Student: The target is a PepSY domain-containing protein from Methylophaga, possibly just one domain of it: MILFMPSLVVARELPDDIEQGTSVNNISLPLTEITAAELAHVETGGRVLSVHFEYFEEEPIFRVKVLHDNGMVKTYRIHRDNGQRM

The starting antibody Fv, numbered sequentially along each chain (HC heavy, LC light), is: VH: QVQLVQSGAEVKKPGASVKVSCKASGYVSRYSPLNWVRQAPGQGLEWMGWIMPYNGDTNYAQKVQGRVTMTADTSTSTAYMDLRSLRSDDTAVYYCAREIGYYDGGSNPKTTVWGQGTTVTVSS VL: DIVMTQTPLSLSVTPGQPASISCKSSQSLVDDQGFTDLYWYLQKPGQPPQLLIYEVSNRASGVPDRFSGSGSGTDFTLKISRVEAEDVGIYYCMQLSYLPYTFGQGTKVEIK

The two are predicted to dock like this:
Amino acid sequence: MILFMPSLVVARELPDDIEQGTSVNNISLPLTEITAAELAHVETGGRVLSVHFEYFEEEPIFRVKVLHDNGMVKTYRIHRDNGQRM
Amino acid sequence: QVQLVQSGAEVKKPGASVKVSCKASGYVSRYSPLNWVRQAPGQGLEWMGWIMPYNGDTNYAQKVQGRVTMTADTSTSTAYMDLRSLRSDDTAVYYCAREIGYYDGGSNPKTTVWGQGTTVTVSS
Amino acid sequence: DIVMTQTPLSLSVTPGQPASISCKSSQSLVDDQGFTDLYWYLQKPGQPPQLLIYEVSNRASGVPDRFSGSGSGTDFTLKISRVEAEDVGIYYCMQLSYLPYTFGQGTKVEIK
């Protein structure tokens, strides 16, 4: 079925970041605009106001603005490929 | 290029309502809130609220809370601001505005796109 | 609500000379992530506002490098290194760190 499977052993030799459908908080990586918003909501409890993709220090990140219950807007950088906050 | 085009000028009597439209052309992120800002003649800028078009969430400034409804129709890329029970001090230019990012592999400059403004005059 | 206070409210500048506008907030605008949502807008006569500076010091797309922003906490400054005729208008600071979003009163810049 898969064009890339003349041998399933080849799939095991792929780099982990290419081969893995890894997740964080049950959200698949790499992130999209939608799933970056979802991750930010899950991790902060706040309402997402904006999501912007950018490169920060040459890393692909989502800049996410989140409204918290006290009316404060906070900004988070979330790495596209591993979901970690920077 | 993103543009915001607003509906035309309105003249209203006290107690009436006005509905201003704001149509977006070009790509806009679903998580870019649309802000409404007004400016009374000779006065500064006053934030009225925003709507998140993605899910319809709103937040209104206290001064207009209870009199304003902001809506969005994503199928037509058009947002609306409906202000009811108009008073003479609602006379203003009403703007829609939306933050736009441009990304090219580094820290990206942003801009904010503003509609051309809609003059609403409330007089007896 | 956060009150944004601009000084001066009016500024008359000889062409080619620098200009400086102060904006003070009634409370700190820095979030606990180290970000500050302090923006600067220019409204030229007869036009909608246009973004000059976002997040204290970042120039918006297409804004000339004679415009610069600085500051932290409650005290912010917009500088124009050499004022040109096209810089005439009303300058507003705006905070987006706390709802409701609020603007300063505006600073009118004129050429003398």

Tutor: All structures and effects here come from a prediction model, and real binding may differ.

Student: What does HC Gly105Ser + HC Gly106Ser do?

Tutor: It is computed to be neutral. Both CDR-H3 glycines only graze the target's Tyr55. HC Ser106 still does, while HC Ser105 makes no lasting contact, so little seems at stake. The starting design stays.

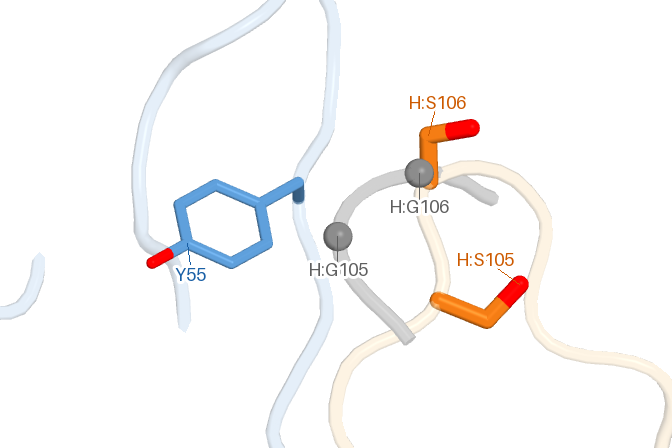
HC Gly105Ser + HC Gly106Ser near target Tyr55, with old side chains gray, new ones orange and target residues blue. Here and below, any dashes link polar atoms that lie close in one sampled model; the description keeps to bonds found in a majority of the models.

Student: And HC Tyr103Arg, in the same loop?

Tutor: No real change is computed. The tyrosine hydrogen-bonds to target His52 and lies against it and Phe53, whereas arginine finds no stable partner. The contacts don't explain why that loss costs nothing.

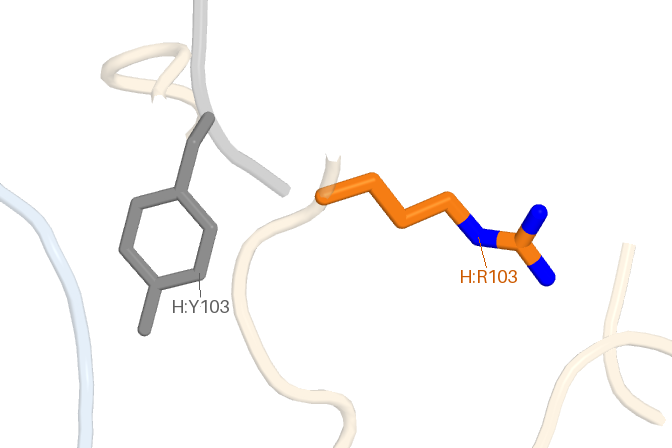
HC Tyr103Arg, with the old binder laid onto the new pose and no target residue close enough to draw.

Student: What about HC Asp57His + LC Tyr98Asp?

Tutor: That is computed to be strongly unfavorable. Beforehand, HC Asp57 in CDR-H2 forms a salt bridge with target Arg47, and LC Tyr98 in CDR-L3 rests on target Met72. Afterward, the model cannot place the antibody reliably. A charge beside greasy methionine may be costly, but the two mutations aren't separated.

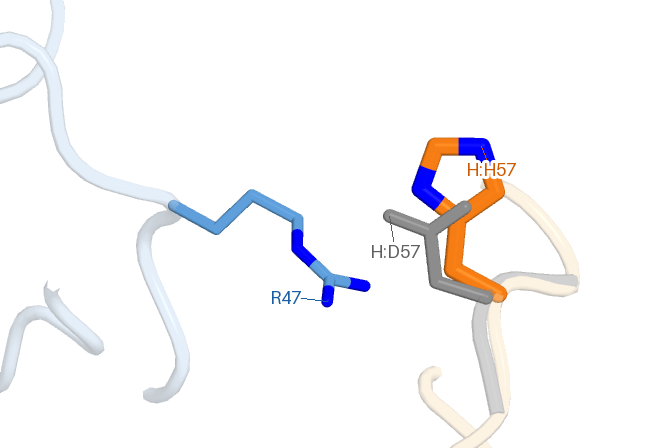
HC Asp57His by target Arg47, with the variant laid onto the earlier design's pose.

Student: How does HC Ser29Ile + LC Leu96Ala fare?

Tutor: This pair is computed to be unfavorable. Isoleucine lacks the hydroxyl with which HC Ser29, in CDR-H1, hydrogen-bonds to target Glu33. LC position 96 brushes target Val73 either way. The pose moves, CDR-H1 losing contacts with the target's helix as CDR-H3 gains some on its strands. Either mutation could be responsible.

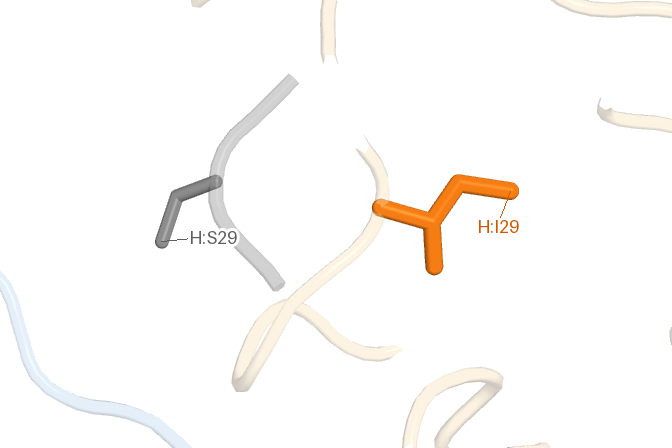
HC Ser29Ile, with the old binder laid onto the new pose and no target residue within drawing range.

Student: And HC Arg30Ser, next door?

Tutor: The computed effect is negligible. Arginine leans on target Ile34, and the shorter serine loses that contact, which appears dispensable.

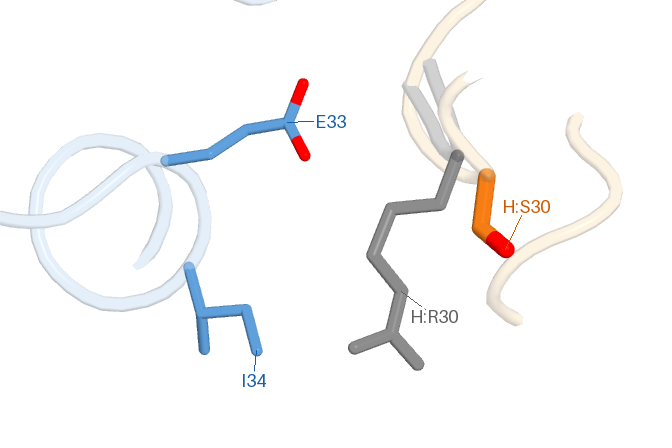
HC Arg30Ser beside target Glu33 and Ile34.

Student: What happens with LC Asp31Tyr + LC Ser97Tyr?

Tutor: Together they are computed to be unfavorable. The hydrogen bonds from these positions to the backbone of target Thr75 and Val73 survive, and LC Tyr97 adds contact with target Met72. However, LC Asp32 loses its salt bridge to target Lys74, which may outweigh the gains.

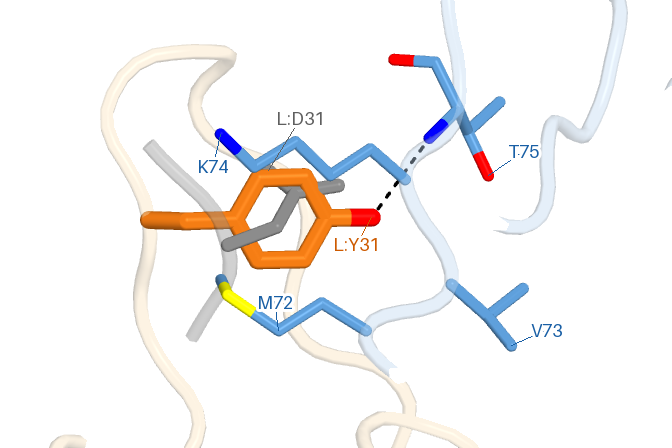
LC Asp31Tyr among target Met72, Val73, Lys74 and Thr75.

Student: And LC Asp31Tyr alone?

Tutor: It too is computed to be unfavorable. The ring adds contacts with target Met72 and Val73, but LC Gln33 leaves target Thr75 and Tyr76, and LC Glu55 loses its salt bridge to target Lys65. A small acid probably suits this CDR-L1 spot beside target Lys74 better than a bulky ring.

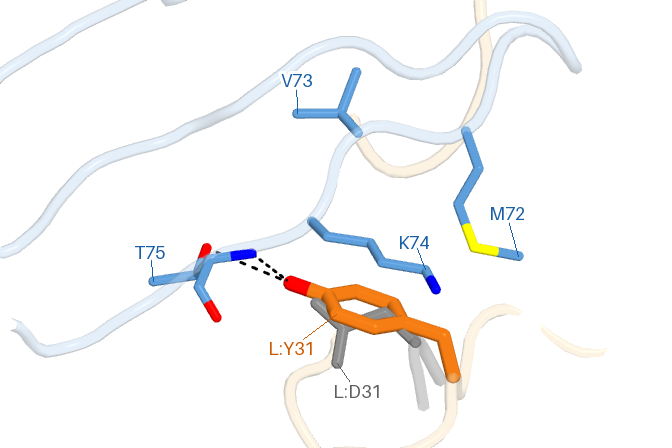
LC Asp31Tyr as a single mutation, with target Met72, Val73, Lys74 and Thr75.

Student: What does HC Tyr27Gln give?

Tutor: A neutral computed result. This CDR-H1 tyrosine only skims target Glu33, so little is lost when glutamine makes no lasting contact.

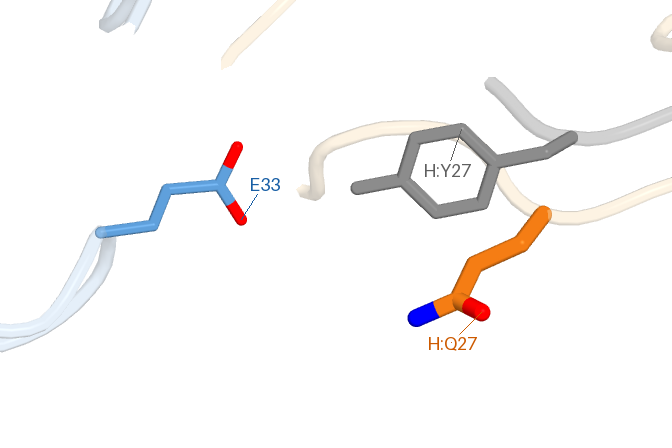
HC Tyr27Gln near target Glu33.

Student: How about HC Lys110Tyr + LC Tyr101Phe?

Tutor: This is computed to be favorable, and becomes the best design so far. HC Lys110 in CDR-H3 holds a positive charge near target Lys65; tyrosine removes it and settles against target His52. In CDR-L3, phenylalanine turns a glancing touch on target Val73 into closer nonpolar contact. Less repulsion and better packing could both contribute.

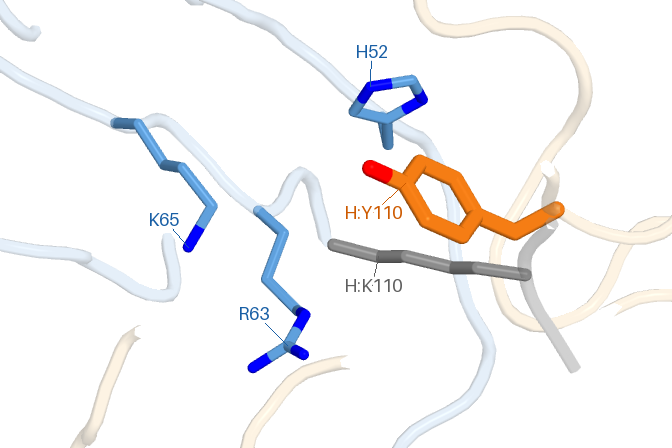
HC Lys110Tyr with target His52, Arg63 and Lys65.

Student: From there, what about HC Asp57Gly + LC Asp37Leu?

Tutor: It is computed to be neutral, so neither is kept. The salt bridges from HC Asp57 to target Arg47 and from LC Asp37 to target Lys65 disappear. In exchange, the CDR-L1 leucine nestles against target Lys65 and Val73, and HC Asn59 hydrogen-bonds to target Arg47. Gains and losses may cancel.

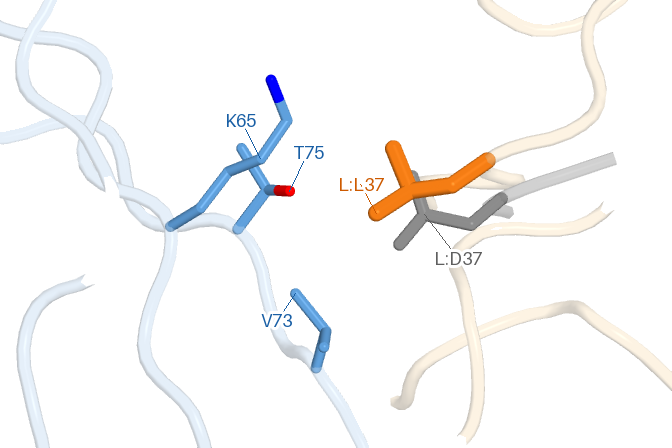
LC Asp37Leu with target Lys65, Val73 and Thr75.

Student: And HC Tyr31Val + HC Asp57Trp?

Tutor: The computed standing hardly moves. Valine keeps the tyrosine's contacts with target Glu33, Ile34 and Val51, but loses Ala37, Val48 and Ser50. Tryptophan trades the salt bridge for packing against target Arg47 and His41, perhaps compensating.

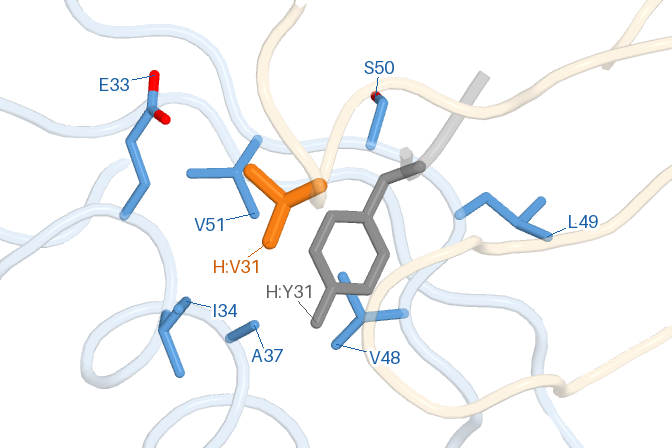
HC Tyr31Val with target Glu33, Ile34, Ala37 and Val48 through Val51.

Student: What does HC Pro109Thr do?

Tutor: It is computed to be favorable, and joins the best design so far. Neither residue steadily touches the target. Elsewhere, HC Glu99 gains a hydrogen bond to target Ser50, HC Tyr103 reaches target Tyr55, and HC Tyr31 bonds backbone to backbone with target Val51. Removing proline's constraint plausibly lets CDR-H3 settle better.

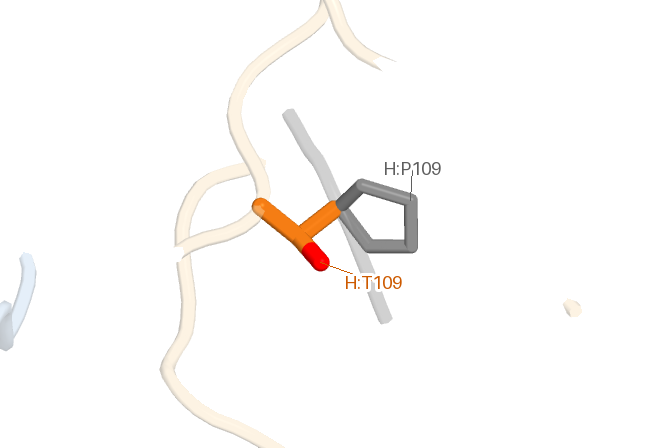
HC Pro109Thr, with no target residue near enough to draw.

Student: What about HC Met52Phe + LC Tyr39Asn?

Tutor: The combination is computed to be unfavorable. In CDR-H2, phenylalanine meets target Leu49 just as methionine does. Asparagine loses the tyrosine's light touch on target Lys65, which swaps its salt bridge from LC Glu55 to HC Glu99. These contacts don't clearly explain the decline.

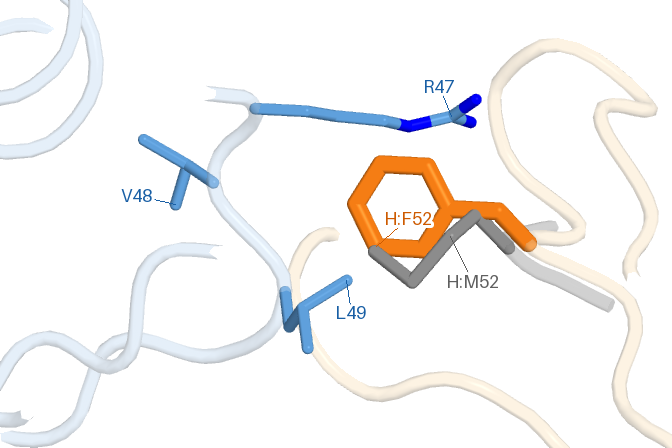
HC Met52Phe with target Arg47, Val48 and Leu49.

Student: And LC Glu55Pro + LC Phe101Ile?

Tutor: The change is computed to be neutral, and isn't kept. Proline in CDR-L2 gives up salt bridges to target Arg63 and Lys65, and isoleucine loses contact with target Val73. LC Leu96 now meets target Lys65, but that hardly explains the tolerance.

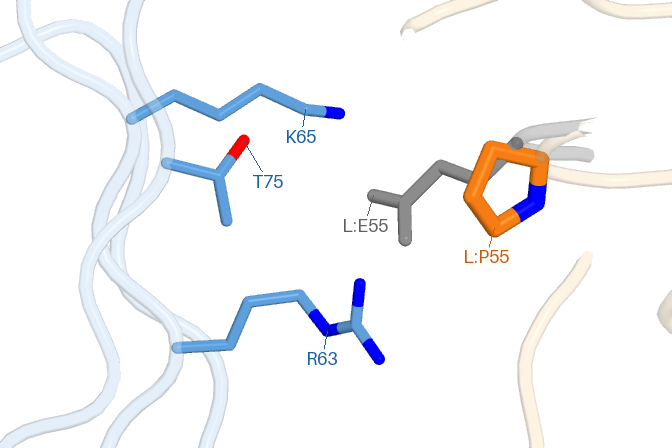
LC Glu55Pro near target Arg63, Lys65 and Thr75.

Student: How does HC Tyr27Phe fare?

Tutor: Again, no appreciable difference is computed. Like glutamine, phenylalanine loses only a faint touch on target Glu33, suggesting that this position is peripheral.

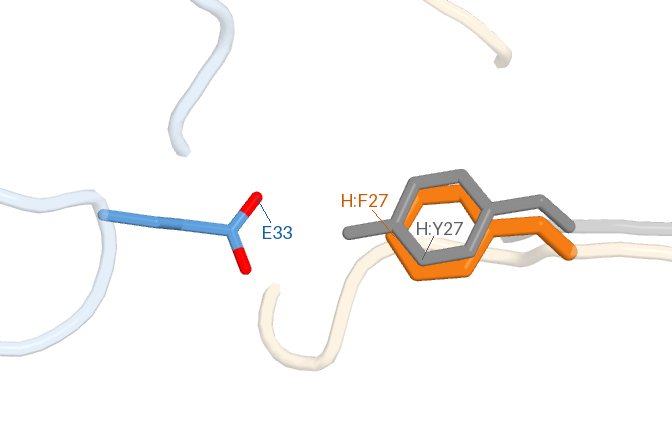
HC Tyr27Phe near target Glu33.

Student: What about HC Met52Leu + LC Asp37Leu?

Tutor: This pairing is computed to be favorable, and both enter the best design so far. HC Leu52 keeps target Leu49 and also reaches Arg47. LC Leu37 again trades a salt bridge for contact with target Val73 and Lys65, whose long hydrocarbon stem can suit leucine. That lysine also loses LC Glu55 but pairs with HC Glu99. Neither leucine is tried alone, so the credit can't be divided.

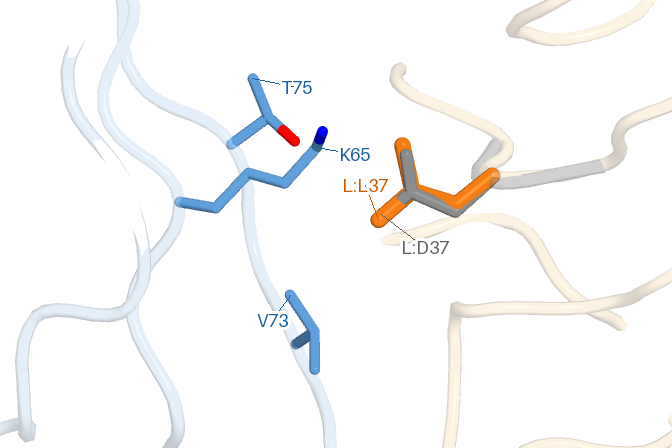
LC Asp37Leu against target Lys65, Val73 and Thr75.

Student: And HC Leu52Met + HC Tyr110Lys?

Tutor: Restoring those starting residues is computed to be unfavorable. Methionine keeps target Leu49 but loses Arg47, and HC Tyr54 loses its hydrogen bond to target Val48. Lysine gives up target His52 and sits near positively charged Arg63 and Lys65. Looser packing and repulsion are both plausible causes, and the mutations aren't kept.

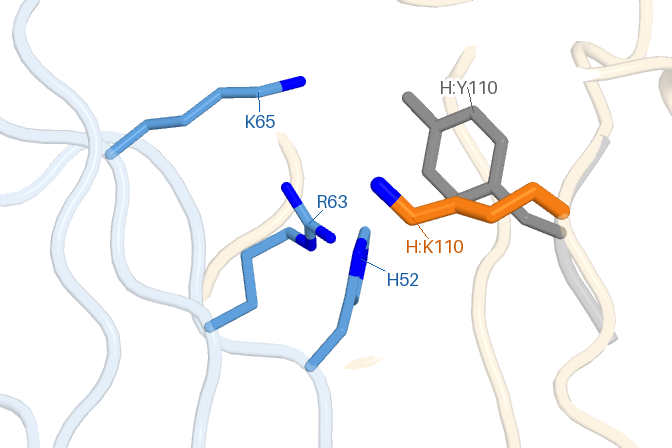
HC Tyr110Lys with target His52, Arg63 and Lys65.

Student: Which design is best overall?

Tutor: The one carrying HC Met52Leu + HC Pro109Thr + HC Lys110Tyr + LC Asp37Leu + LC Tyr101Phe. It is computed to be far more favorable than the start, with a confidently predicted interface: VH: QVQLVQSGAEVKKPGASVKVSCKASGYVSRYSPLNWVRQAPGQGLEWMGWILPYNGDTNYAQKVQGRVTMTADTSTSTAYMDLRSLRSDDTAVYYCAREIGYYDGGSNTYTTVWGQGTTVTVSS VL: DIVMTQTPLSLSVTPGQPASISCKSSQSLVDDQGFTLLYWYLQKPGQPPQLLIYEVSNRASGVPDRFSGSGSGTDFTLKISRVEAEDVGIYYCMQLSYLPFTFGQGTKVEIK

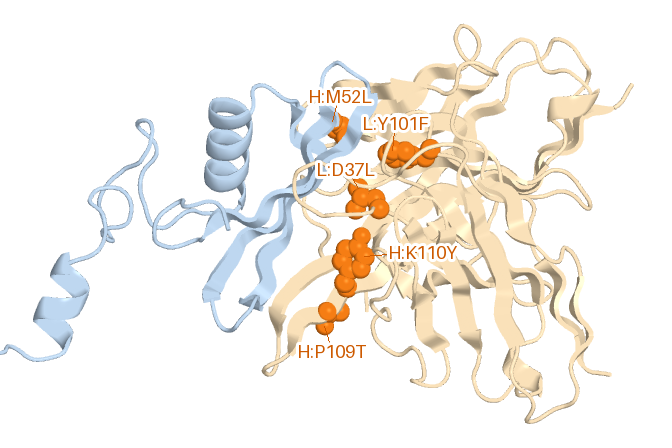
The final complex, with the target pale blue, the binder pale orange and side chains that differ from the start as orange spheres.

Student: So what does this target want from a binder?

Tutor: The predictions favor nonpolar cover for its strands: HC Trp50 and Leu52 on target Leu49, LC Leu37 and Phe101 on target Val73, LC Tyr98 on target Met72, and HC Tyr110 on target His52. Backbone hydrogen bonds from LC Ser97 and Leu99 hold target Val73 and Gly71. At the target's helix, HC Ser29 offers a hydroxyl to Glu33, and HC Tyr31 covers Ile34 and Ala37.

Acids meet the target's positive charges: HC Asp57 with Arg47, HC Glu99 with Lys65, LC Glu55 with Arg63, and LC Asp32 with Lys74. Some are replaceable, since designs lacking HC Asp57 or LC Glu55 can hold level. Threonine is favored over proline at HC 109, apparently through loop shape.

The predictions argue against tyrosine at LC 31. Less certainly, because these come only in pairs, they argue against lysine at HC 110, phenylalanine at HC 52, isoleucine at HC 29 and aspartate at LC 98.